# Building a nanobody around an aspartate on a MarR family regulator

An aspartate on a surface loop of the target, a bacterial MarR family transcriptional regulator, sits amid a cluster of side chains from the starting binder, a nanobody of 116 residues. Beside it, a target helix offers both charged and nonpolar surface.

Target sequence: MTTKRSLDIQVKRIYDSPAPDDGSRVLIDRLWPRGVSKERAGLDAWEKELAPSDELRRWYGHDPDHYDEFAARYRQELAEPARAAELDRLRALARAGRLTLLTATKDLPHGHVRVLTDVLTSS

Starting nanobody: QLQLVESGGGLVQAGGSLRLSCTASGSTSLAGWFRQGPGKEREFVAYINLRRGRTYYADSVKGRFTISRDNAKNTLYLQMNSLKSEDTAVYYCAAHDAADGFSQVWGKGTRVTVSS

A model of the two together, with the target as the first chain:
């Protein structure tokens, strides 16, 4: 309990410049972001399967009135057994160094990556 | 298309050792091992960030398993020591294809059986 390492997770937009202290850089969008070259992205991984499903993303439509339901449904998608091993891998990355979760979305505090961060840290 | 070929699985006595290999046909960024035991969900075992050389382990294998890489052979190794019956599983190599958008690719798996 008190011997567990805290997770070091930050969230950035993929359009922000990579920084030396970003650690592992992981894109959590289902579609590749427009206007981003793979060379300049500095990615270590693209984890499409951890992004919200296409159905959920289209239903949400970035409508703030739907955010609470979006967050609940996305947590359910992340809770599926098929996701457990990948979530544990992300936790291992975040224990050993900084994990930077990247997204093209603009509203970071009310986006899917905030929900993923909460899931990763809630054990 | 990135291909991953595992080898080194087999039957081993508890307390014994095995080394698994995974040879990649192309460039990878993150690579490592998952496993799936009988009647269990797949679980993370060990990973290496190939750009930074940093390694990551599940708590259940820390101190017993070591992941490493031979760059000249484009081969990833998993050295498994002090094996337990709980380590019985199909072990899968997985890697992110640096030449194809960093998408994840899986090997076909290699079976490890630890007898008591």
């Amino acid at each position: 309990m008190t011997t567990k390492r805290s997770l070091d997770i930050q969230v950035k937009r993929i359009y922000d410049s990579p920084a030396p202290d970003d650690g592992s850089r992981v894109l959590i969008d289902r579609l590749w972001p427009r206007g981003v070259s793979k060379e300049r992205a500095g990615l270590d991984a693209w984890e499409k399967e951890l992004a919200p499903s296409d159905e959920l993303r289209r239903w949400y439509g970035h409508d703030p009135d739907h955010y609470d339901e979006f967050a609940a449904r996305y947590r359910q998608e992340l809770a599926e057994p098929a996701r457990a091993a990948e979530l544990d891998r992300l936790r291992a990355l975040a224990r050993a160094g900084r994990l930077t979760l990247l997204t093209a979305t603009k509203d970071l505090p009310h986006g899917h990556v905030r929900v993923l961060t909460d899931v990763l840290t809630s054990s | 298309q990135l291909q991953l070929v595992e080898s080194g699985g087999g039957l081993v006595q508890a307390g014994g050792s095995l080394r698994l290999s995974c040879t990649a046909s192309g460039s990878t960024s993150l690579a490592g091992w998952f496993r799936q035991g009988p009647g269990k969900e797949r679980e993370f075992v060990a990973y290496i960030n190939l750009r930074r050389g940093r390694t990551y382990y599940a708590d259940s294998v820390k101190g017993r398993f070591t992941i490493s890489r031979d760059n000249a052979k484009n081969t990833l190794y998993l050295q498994m020591n002090s094996l337990k019956s709980e380590d019985t599983a199909v072990y899968y190599c997985a890697a992110h294809d640096a030449a194809d958008g960093f998408s994840q690719v899986w090997g076909k798996g290699t079976r490890v059986t630890v007898s008591s």

All structures and outcomes here are computed predictions that have not been checked by experiment. Residues are numbered sequentially along each chain, not by an antibody scheme.

## The loop around target Asp44

Q: Binder Ser29 rests against target Asp44 and hydrogen-bonds to its backbone. If S29T were made, would binding suffer?

A: No, it is predicted to hold steady. Threonine keeps the hydroxyl and the same contacts, and its extra methyl group seems to add nothing. The starting design stays.

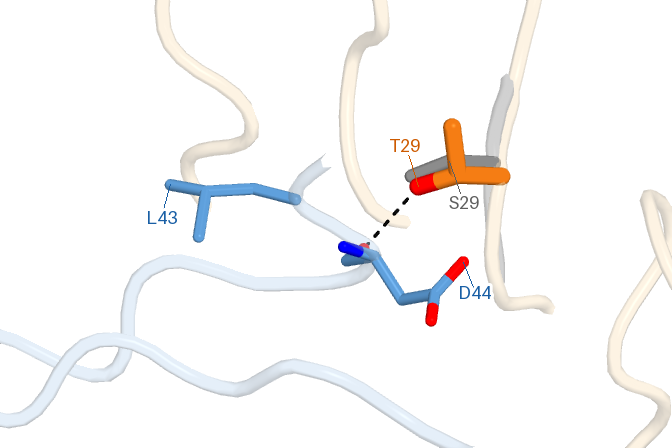
S29T beside target Leu43 and Asp44, with the old side chain gray, the new one orange and target residues blue. Here and below, any dashes link polar atoms that lie close in one sampled model; the description keeps to bonds found in a majority of the models.

Q: Binder Asn49 hydrogen-bonds to target Asp44. Is N49T worth making?

A: Probably not; predicted binding falls sharply, and Asn49 stays. The variant cannot be placed reliably on the target, so its contacts are unknown. A shorter, branched side chain may fit this spot poorly.

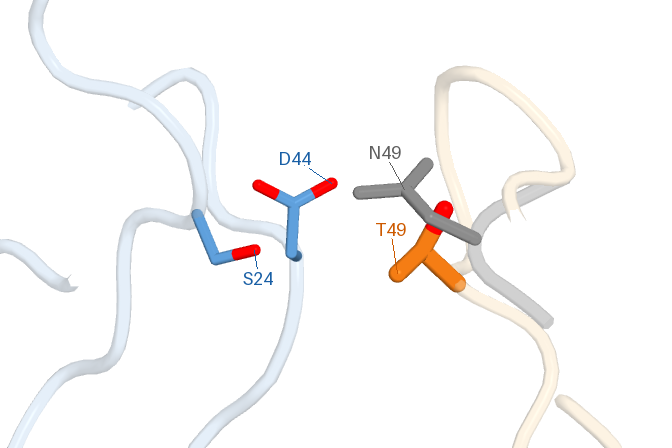
N49T with target Ser24 and Asp44.

Q: Binder Phe102 lies against target Leu43, Asp44 and Ala45, and its backbone hydrogen-bonds to that of Trp46. Could F102M weaken the interaction?

A: Unlikely; it is expected to stay similar. Methionine preserves those contacts, suggesting that a ring is not required. Elsewhere, binder Ser29 lets go of target Asp44, and binder His96 loses its hydrogen bond to target Glu47, at no evident net cost. The substitution is not kept.

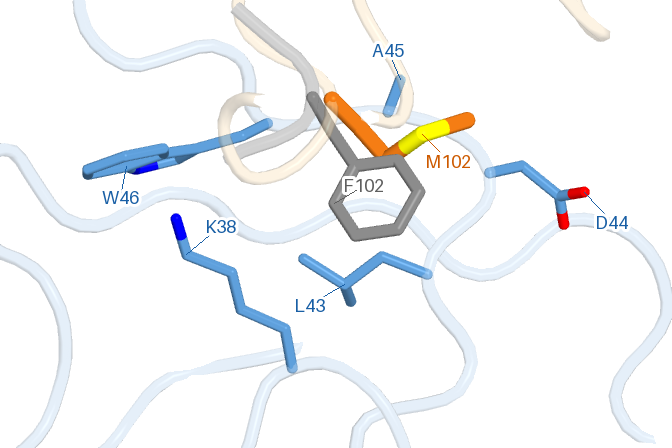
F102M with target Lys38 and Leu43 through Trp46.

Q: Binder Leu30 touches target Asp44. Would binding suffer with L30M?

A: No, it is predicted to improve greatly, and this becomes the best design so far. Met30 still touches Asp44 and also reaches target Leu93. Its longer, flexible side chain probably helps by spanning the loop and the nonpolar face of the helix. Binder Arg51 also gains a hydrogen bond to the backbone of target Leu43. Binder Asn49 loses its bond to Asp44, so that bond alone hardly explains the N49T result.

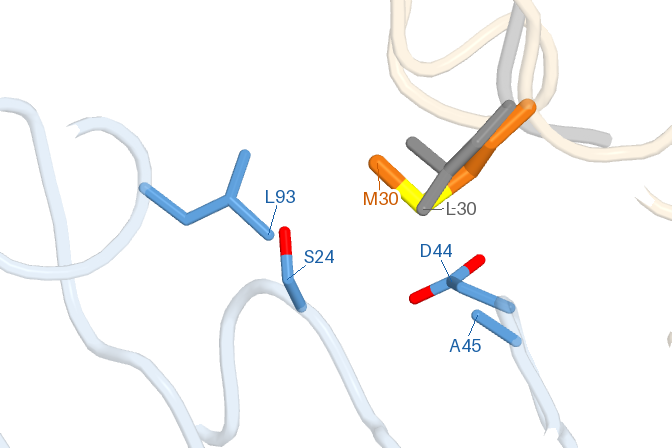
L30M among target Ser24, Asp44, Ala45 and Leu93.

## The glutamates and the tryptophan patch

Q: Binder Gln104 hydrogen-bonds to target Glu86. Is Q104K worth it?

A: Probably, yes. A gain in binding is predicted, and Lys104 is carried forward with Met30. The lysine forms salt bridges with target Glu47 and Glu86. These appear to outweigh both the nearby positive charge of target Arg89 and the loss of binder Tyr47's hydrogen bond to that arginine.

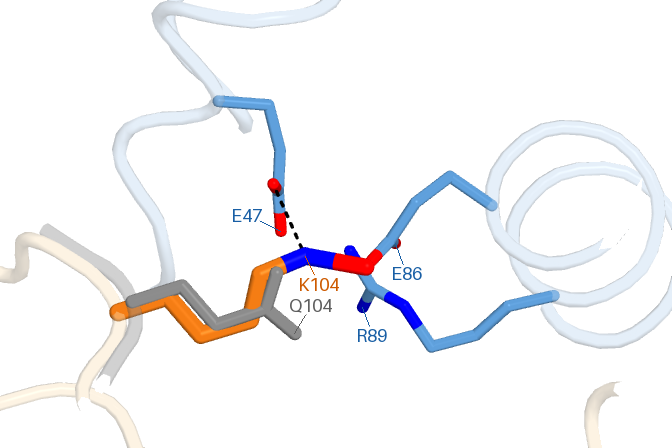
Q104K with target Glu47, Glu86 and Arg89.

Q: Binder Arg52 now only grazes target Pro20 and Gly23. Binder Asp100 and Gly101 brush target Lys38 and Trp46, and the glycine also skims Trp32 and Leu43. Could R52L/D100N/G101L weaken the interaction?

A: Unlikely; it is predicted to strengthen it, and all three substitutions join the best design so far. Leu52 settles against Gly23, Asn100 makes no lasting contact, and Leu101 nestles against Trp32, Lys38 and Trp46. New hydrogen bonds link binder Asn49 to target Ser24, binder Arg51 to the Gly23 backbone, and the backbone of binder Ala98 to Lys38. Covering tryptophans with leucine is a plausible benefit, but no single substitution can be given the credit.

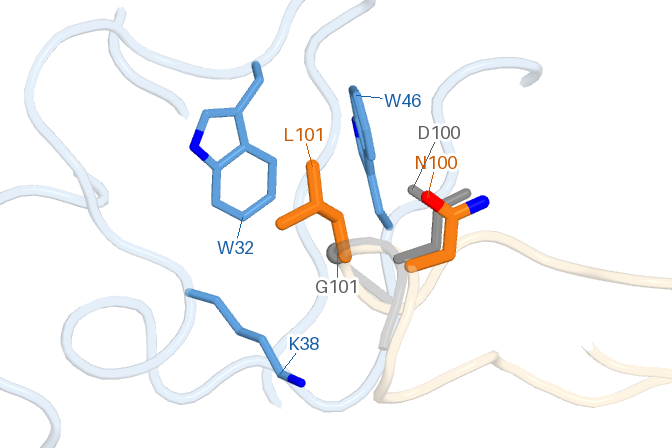
D100N/G101L with target Trp32, Lys38 and Trp46.

## Between the target's loops and its helix

Q: Binder Arg51 forms a salt bridge with target Asp44 and a hydrogen bond to the Gly23 backbone. If R51Y were made, would binding suffer?

A: Yes, a large loss is predicted, and Arg51 stays. No dependable bound arrangement emerges for the variant. Tyrosine is neutral and rigid, so it probably cannot replace a flexible cation next to the aspartate.

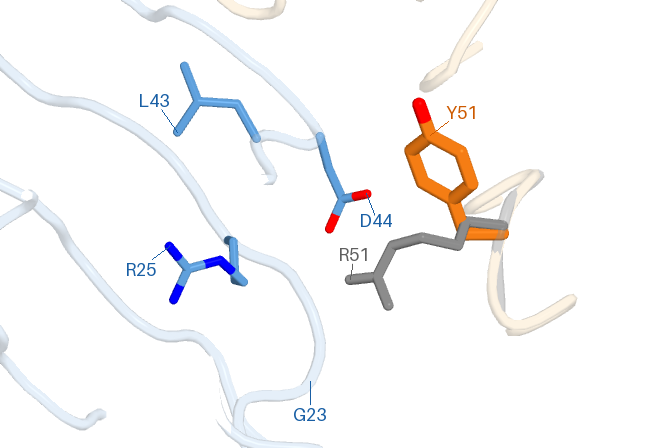
R51Y, laid onto the earlier design's pose, with target Gly23, Arg25, Leu43 and Asp44.

Q: Binder Tyr56 covers target Ala92, Leu93 and Ala96. Binder Phe102 lies along target Lys38 and the Asp44 loop, and binder Lys104 pairs with target Glu47 and Glu86. Is Y56P/F102H/K104F worth making?

A: Probably not; predicted binding drops steeply, and the variant is set aside. Pro56 and His102 keep the old contacts, and the histidine adds a hydrogen bond to the backbone of target Leu43. Phe104 leans on target Arg89 but forms no salt bridges. Binder Phe34 leaves Glu86, while binder Arg54 reaches target Gly97 and Arg98. The missing salt bridges are a likely cause, and proline may strain the binder's backbone, but these effects are not separated here.

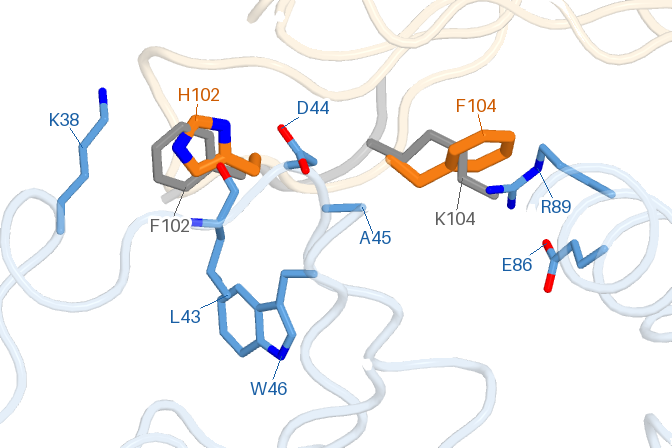
F102H/K104F with target Lys38, Leu43 through Trp46, Glu86 and Arg89.

Q: Could Y56F, which removes the hydroxyl from the binder ring lying over target Ala92, Leu93 and Ala96, weaken the interaction?

A: Unlikely; modelled binding stays similar. Phenylalanine covers the same residues, and binder Arg54 comes to touch target Ala96 and Gly97. This nonpolar patch seems to have little use for the hydroxyl. With no gain, Tyr56 is retained.

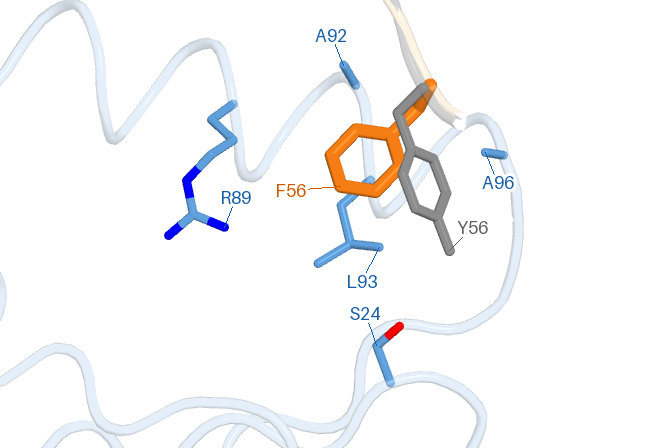
Y56F with target Ala92, Leu93 and Ala96.

Q: Binder Ala98 hydrogen-bonds through its backbone to target Lys38. Would binding suffer with A98W?

A: No, it is expected to hold steady. Trp98 lies against Lys38 in place of the hydrogen bond, and binder Phe102 picks up target Trp32. The exchange may simply be an even one, and it is not carried forward.

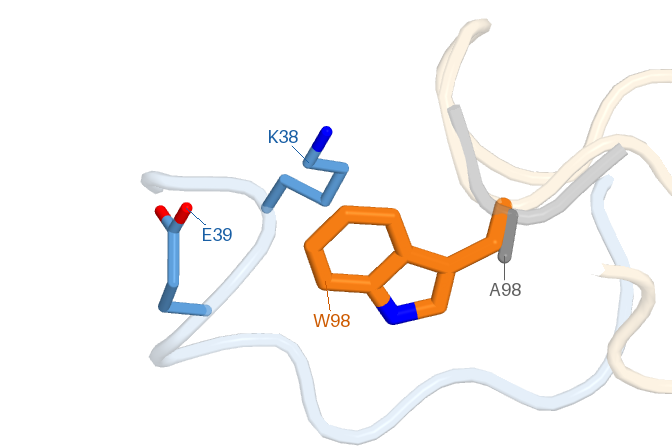
A98W with target Lys38 and Glu39.

Q: Binder Tyr47 rests on target Arg89. Is Y47Q worth it?

A: Not for binding; no change is expected, and Tyr47 stays. Glutamine keeps the contact and hydrogen-bonds to Arg89. Binder His96 also bonds to Arg89 and presses against target Glu47, while binder Phe102 leaves target Lys38. The new hydrogen bonds may bring little because polar groups must give up bonds to water to form them.

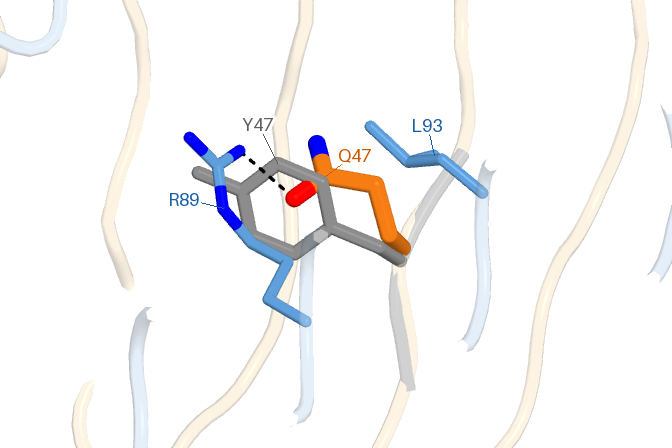
Y47Q with target Arg89 and Leu93.

## The Asp44 loop and the rim near Gly23

Q: Binder Phe102 touches target Lys38, Leu43, Asp44 and Ala45, and pairs backbone to backbone with Trp46. Could F102A weaken the interaction?

A: Unlikely; predicted binding is about the same. Alanine gives up Lys38 and Asp44 but keeps Leu43, Ala45 and the bond to Trp46. The backbone and the base of the side chain therefore seem to do most of the work. The best design so far is unchanged.

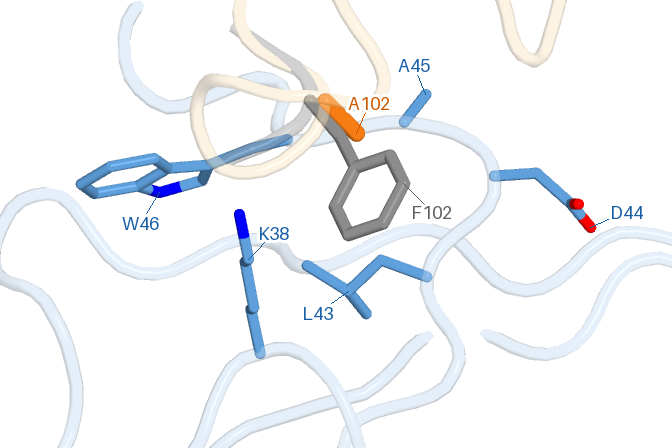
F102A with target Lys38 and Leu43 through Trp46.

Q: Binder Ser29, now next to Met30, still touches target Asp44 and bonds to its backbone. If S29T were made in this setting, would binding suffer?

A: No, it is again predicted to hold steady. Threonine makes the same contacts, though binder Phe102 slips off Asp44. Either small hydroxyl side chain appears to serve, and serine remains.

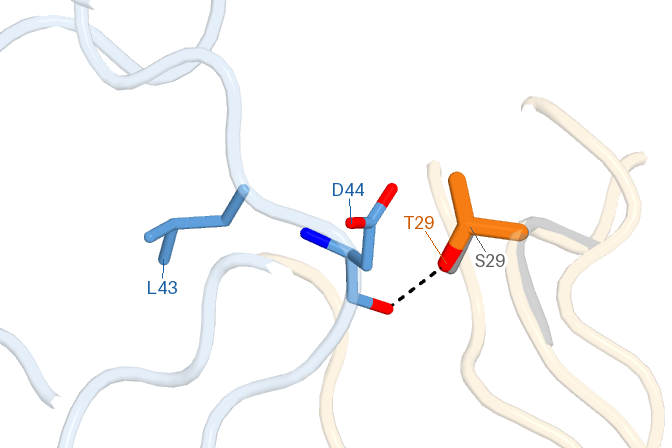
S29T with target Leu43 and Asp44.

Q: Binder Leu52 sits against target Gly23. Is L52P worth making?

A: Probably not; binding is predicted to fall, so Leu52 stays. Proline has no persistent contact with the target. Target Asp44 also loses its hydrogen bond from binder Asn49 and its contact with binder Phe102. Proline likely lacks the reach of leucine, and it may reshape the binder loop that carries Arg51.

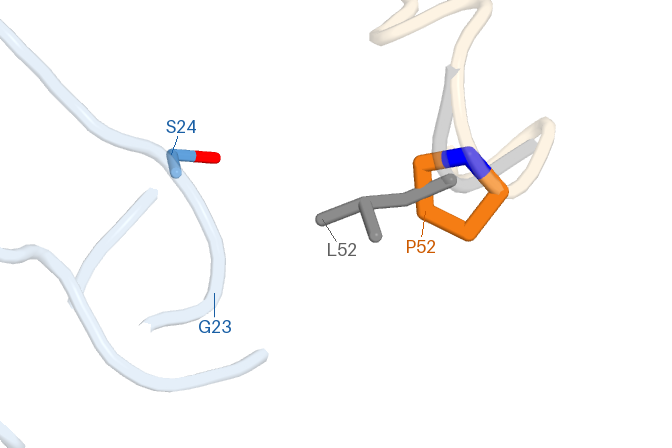
L52P with target Gly23 and Ser24.

Q: Binder Tyr56 spans target Ala92, Leu93 and Ala96. Could the larger ring of Y56W weaken the interaction?

A: Unlikely; computed binding stays similar. Tryptophan keeps Ala92 and Leu93 and hydrogen-bonds to the backbone of target Arg89, but leaves Ala96. Binder Arg54 gains target Gly97, while binder Met30 and Phe44 lose target Leu93 and Asp88, respectively. Gains and losses seem to cancel, and Tyr56 is kept.

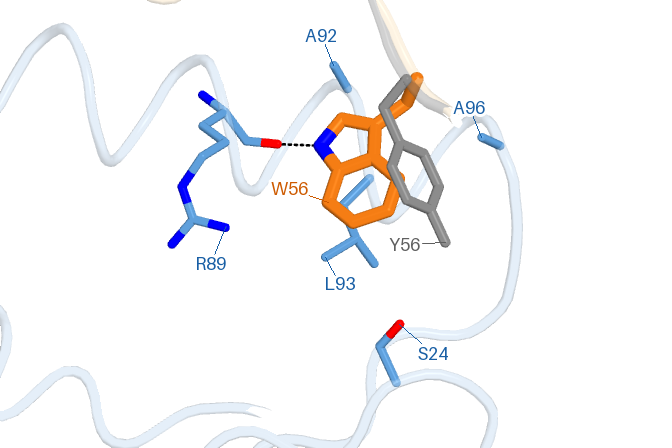
Y56W with target Arg89, Ala92, Leu93 and Ala96.

## Around target Lys38 and Trp46

Q: Binder Leu52 touches target Gly23, binder Ala99 grazes target Lys38, and binder Phe102 lines the target's Asp44 loop and bonds to Trp46. Would binding suffer with L52G/A99I/F102I?

A: Yes, a loss is predicted, and none of the three is kept. Ile99 touches Lys38 and bonds to it through its backbone, but Gly52 and Ile102 have no stable hold on the target. Binder Ser103 now bonds to the Trp46 backbone, suggesting that the binder loop has shifted. Among other changes, binder Ala98 and Leu101 lose their links to Lys38, and binder His96 loses its bond to target Glu47. The shift, the missing leucine or both could be responsible.

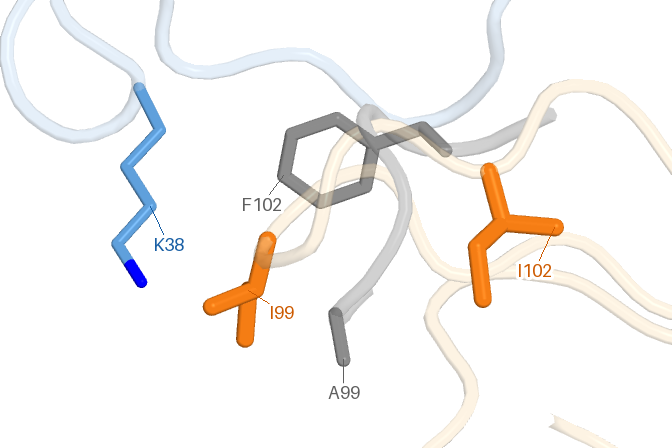
A99I/F102I with target Lys38, the old binder laid onto the new pose.

Q: Binder Phe102 contacts target Lys38 and Leu43 through Trp46. Is F102H worth making on its own?

A: Not for binding; no change is expected, and Phe102 stays. Histidine keeps the loop contacts, adds a hydrogen bond to the Leu43 backbone and loses Lys38. Since it is tolerated alone, the large loss with Y56P/F102H/K104F more likely comes from one or both of the other substitutions.

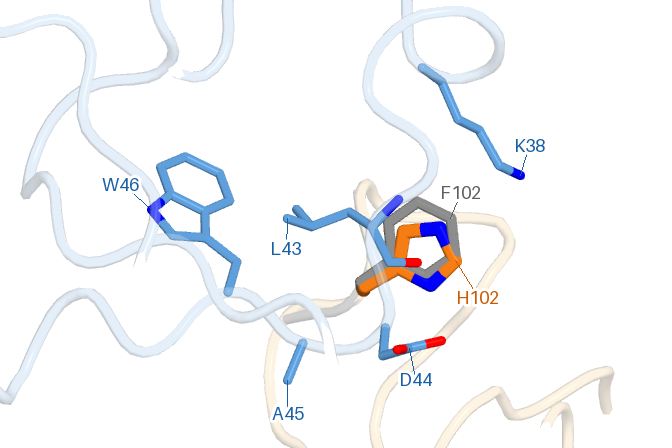
F102H with target Lys38 and Leu43 through Trp46.

Q: The backbone of binder Ala98 bonds to target Lys38. Could A98E weaken the interaction?

A: Unlikely; it is predicted to stay similar, and Ala98 remains. Glutamate keeps the backbone bond but forms no salt bridge with the lysine, so its charge apparently goes unused.

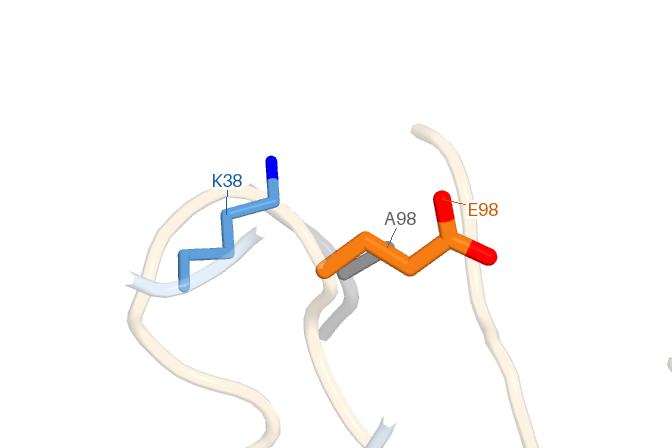
A98E with target Lys38.

Q: Binder Ala99 makes only glancing contact with target Lys38. If A99D were made, would binding suffer?

A: No, it is predicted to hold steady, and the substitution is not kept. Aspartate does form a salt bridge with Lys38. The contacts do not explain why this brings no gain, though water often screens charge pairs at a protein surface.

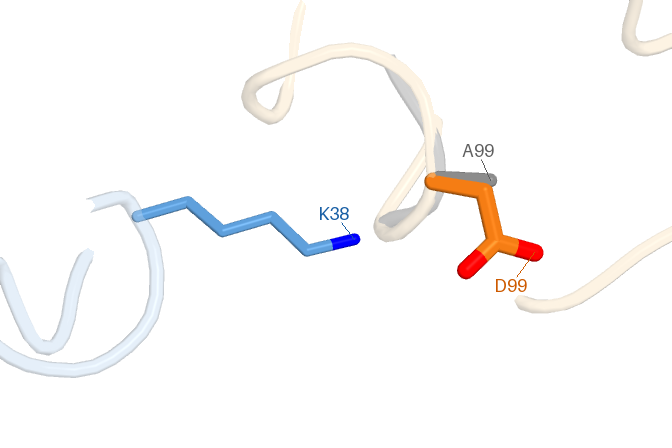
A99D with target Lys38.

## The interface as a whole

The best design overall carries L30M/R52L/D100N/G101L/Q104K. It is predicted to bind far better than the starting nanobody, and its interface is modelled with confidence.

Final nanobody: QLQLVESGGGLVQAGGSLRLSCTASGSTSMAGWFRQGPGKEREFVAYINLRLGRTYYADSVKGRFTISRDNAKNTLYLQMNSLKSEDTAVYYCAAHDAANLFSKVWGKGTRVTVSS

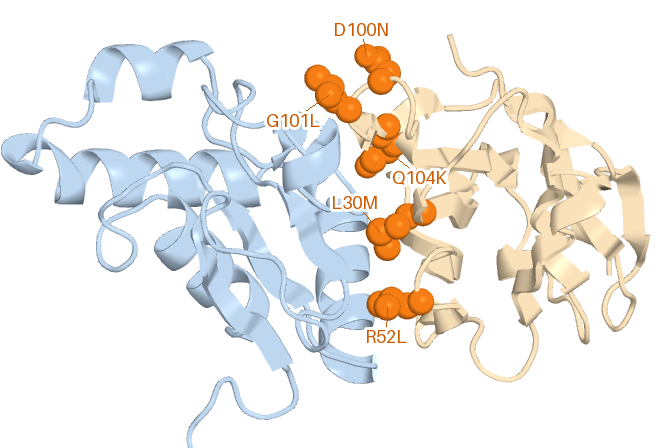
The whole final complex, with the target pale blue, the binder pale orange and side chains that differ from the start as orange spheres.

The predictions favor a binder that surrounds target Asp44 with a small hydroxyl side chain at position 29, methionine at 30 reaching across to target Leu93, asparagine at 49 and arginine at 51. They also favor lysine at binder position 104, between target Glu47 and Glu86. Leucine at 52 against target Gly23 and leucine at 101 against the target's tryptophans are supported as a group with Asn100. Binder Phe34 and Phe44 line the target helix, although no variant tests them.

Other binder positions are more forgiving. Tyrosine, phenylalanine and tryptophan all suit 56. Position 102 accepts phenylalanine, methionine, histidine or alanine, each of which keeps the backbone bond to target Trp46. Extra polar contacts at 47 and 99, and bulk or charge at 98, bring no predicted gain.

The predictions argue against threonine at 49, tyrosine at 51 and proline at 52. They also disfavor the combinations that put proline at 56 while removing the charge at 104, or that strip the side chain from 52 while displacing 102 from the target loop.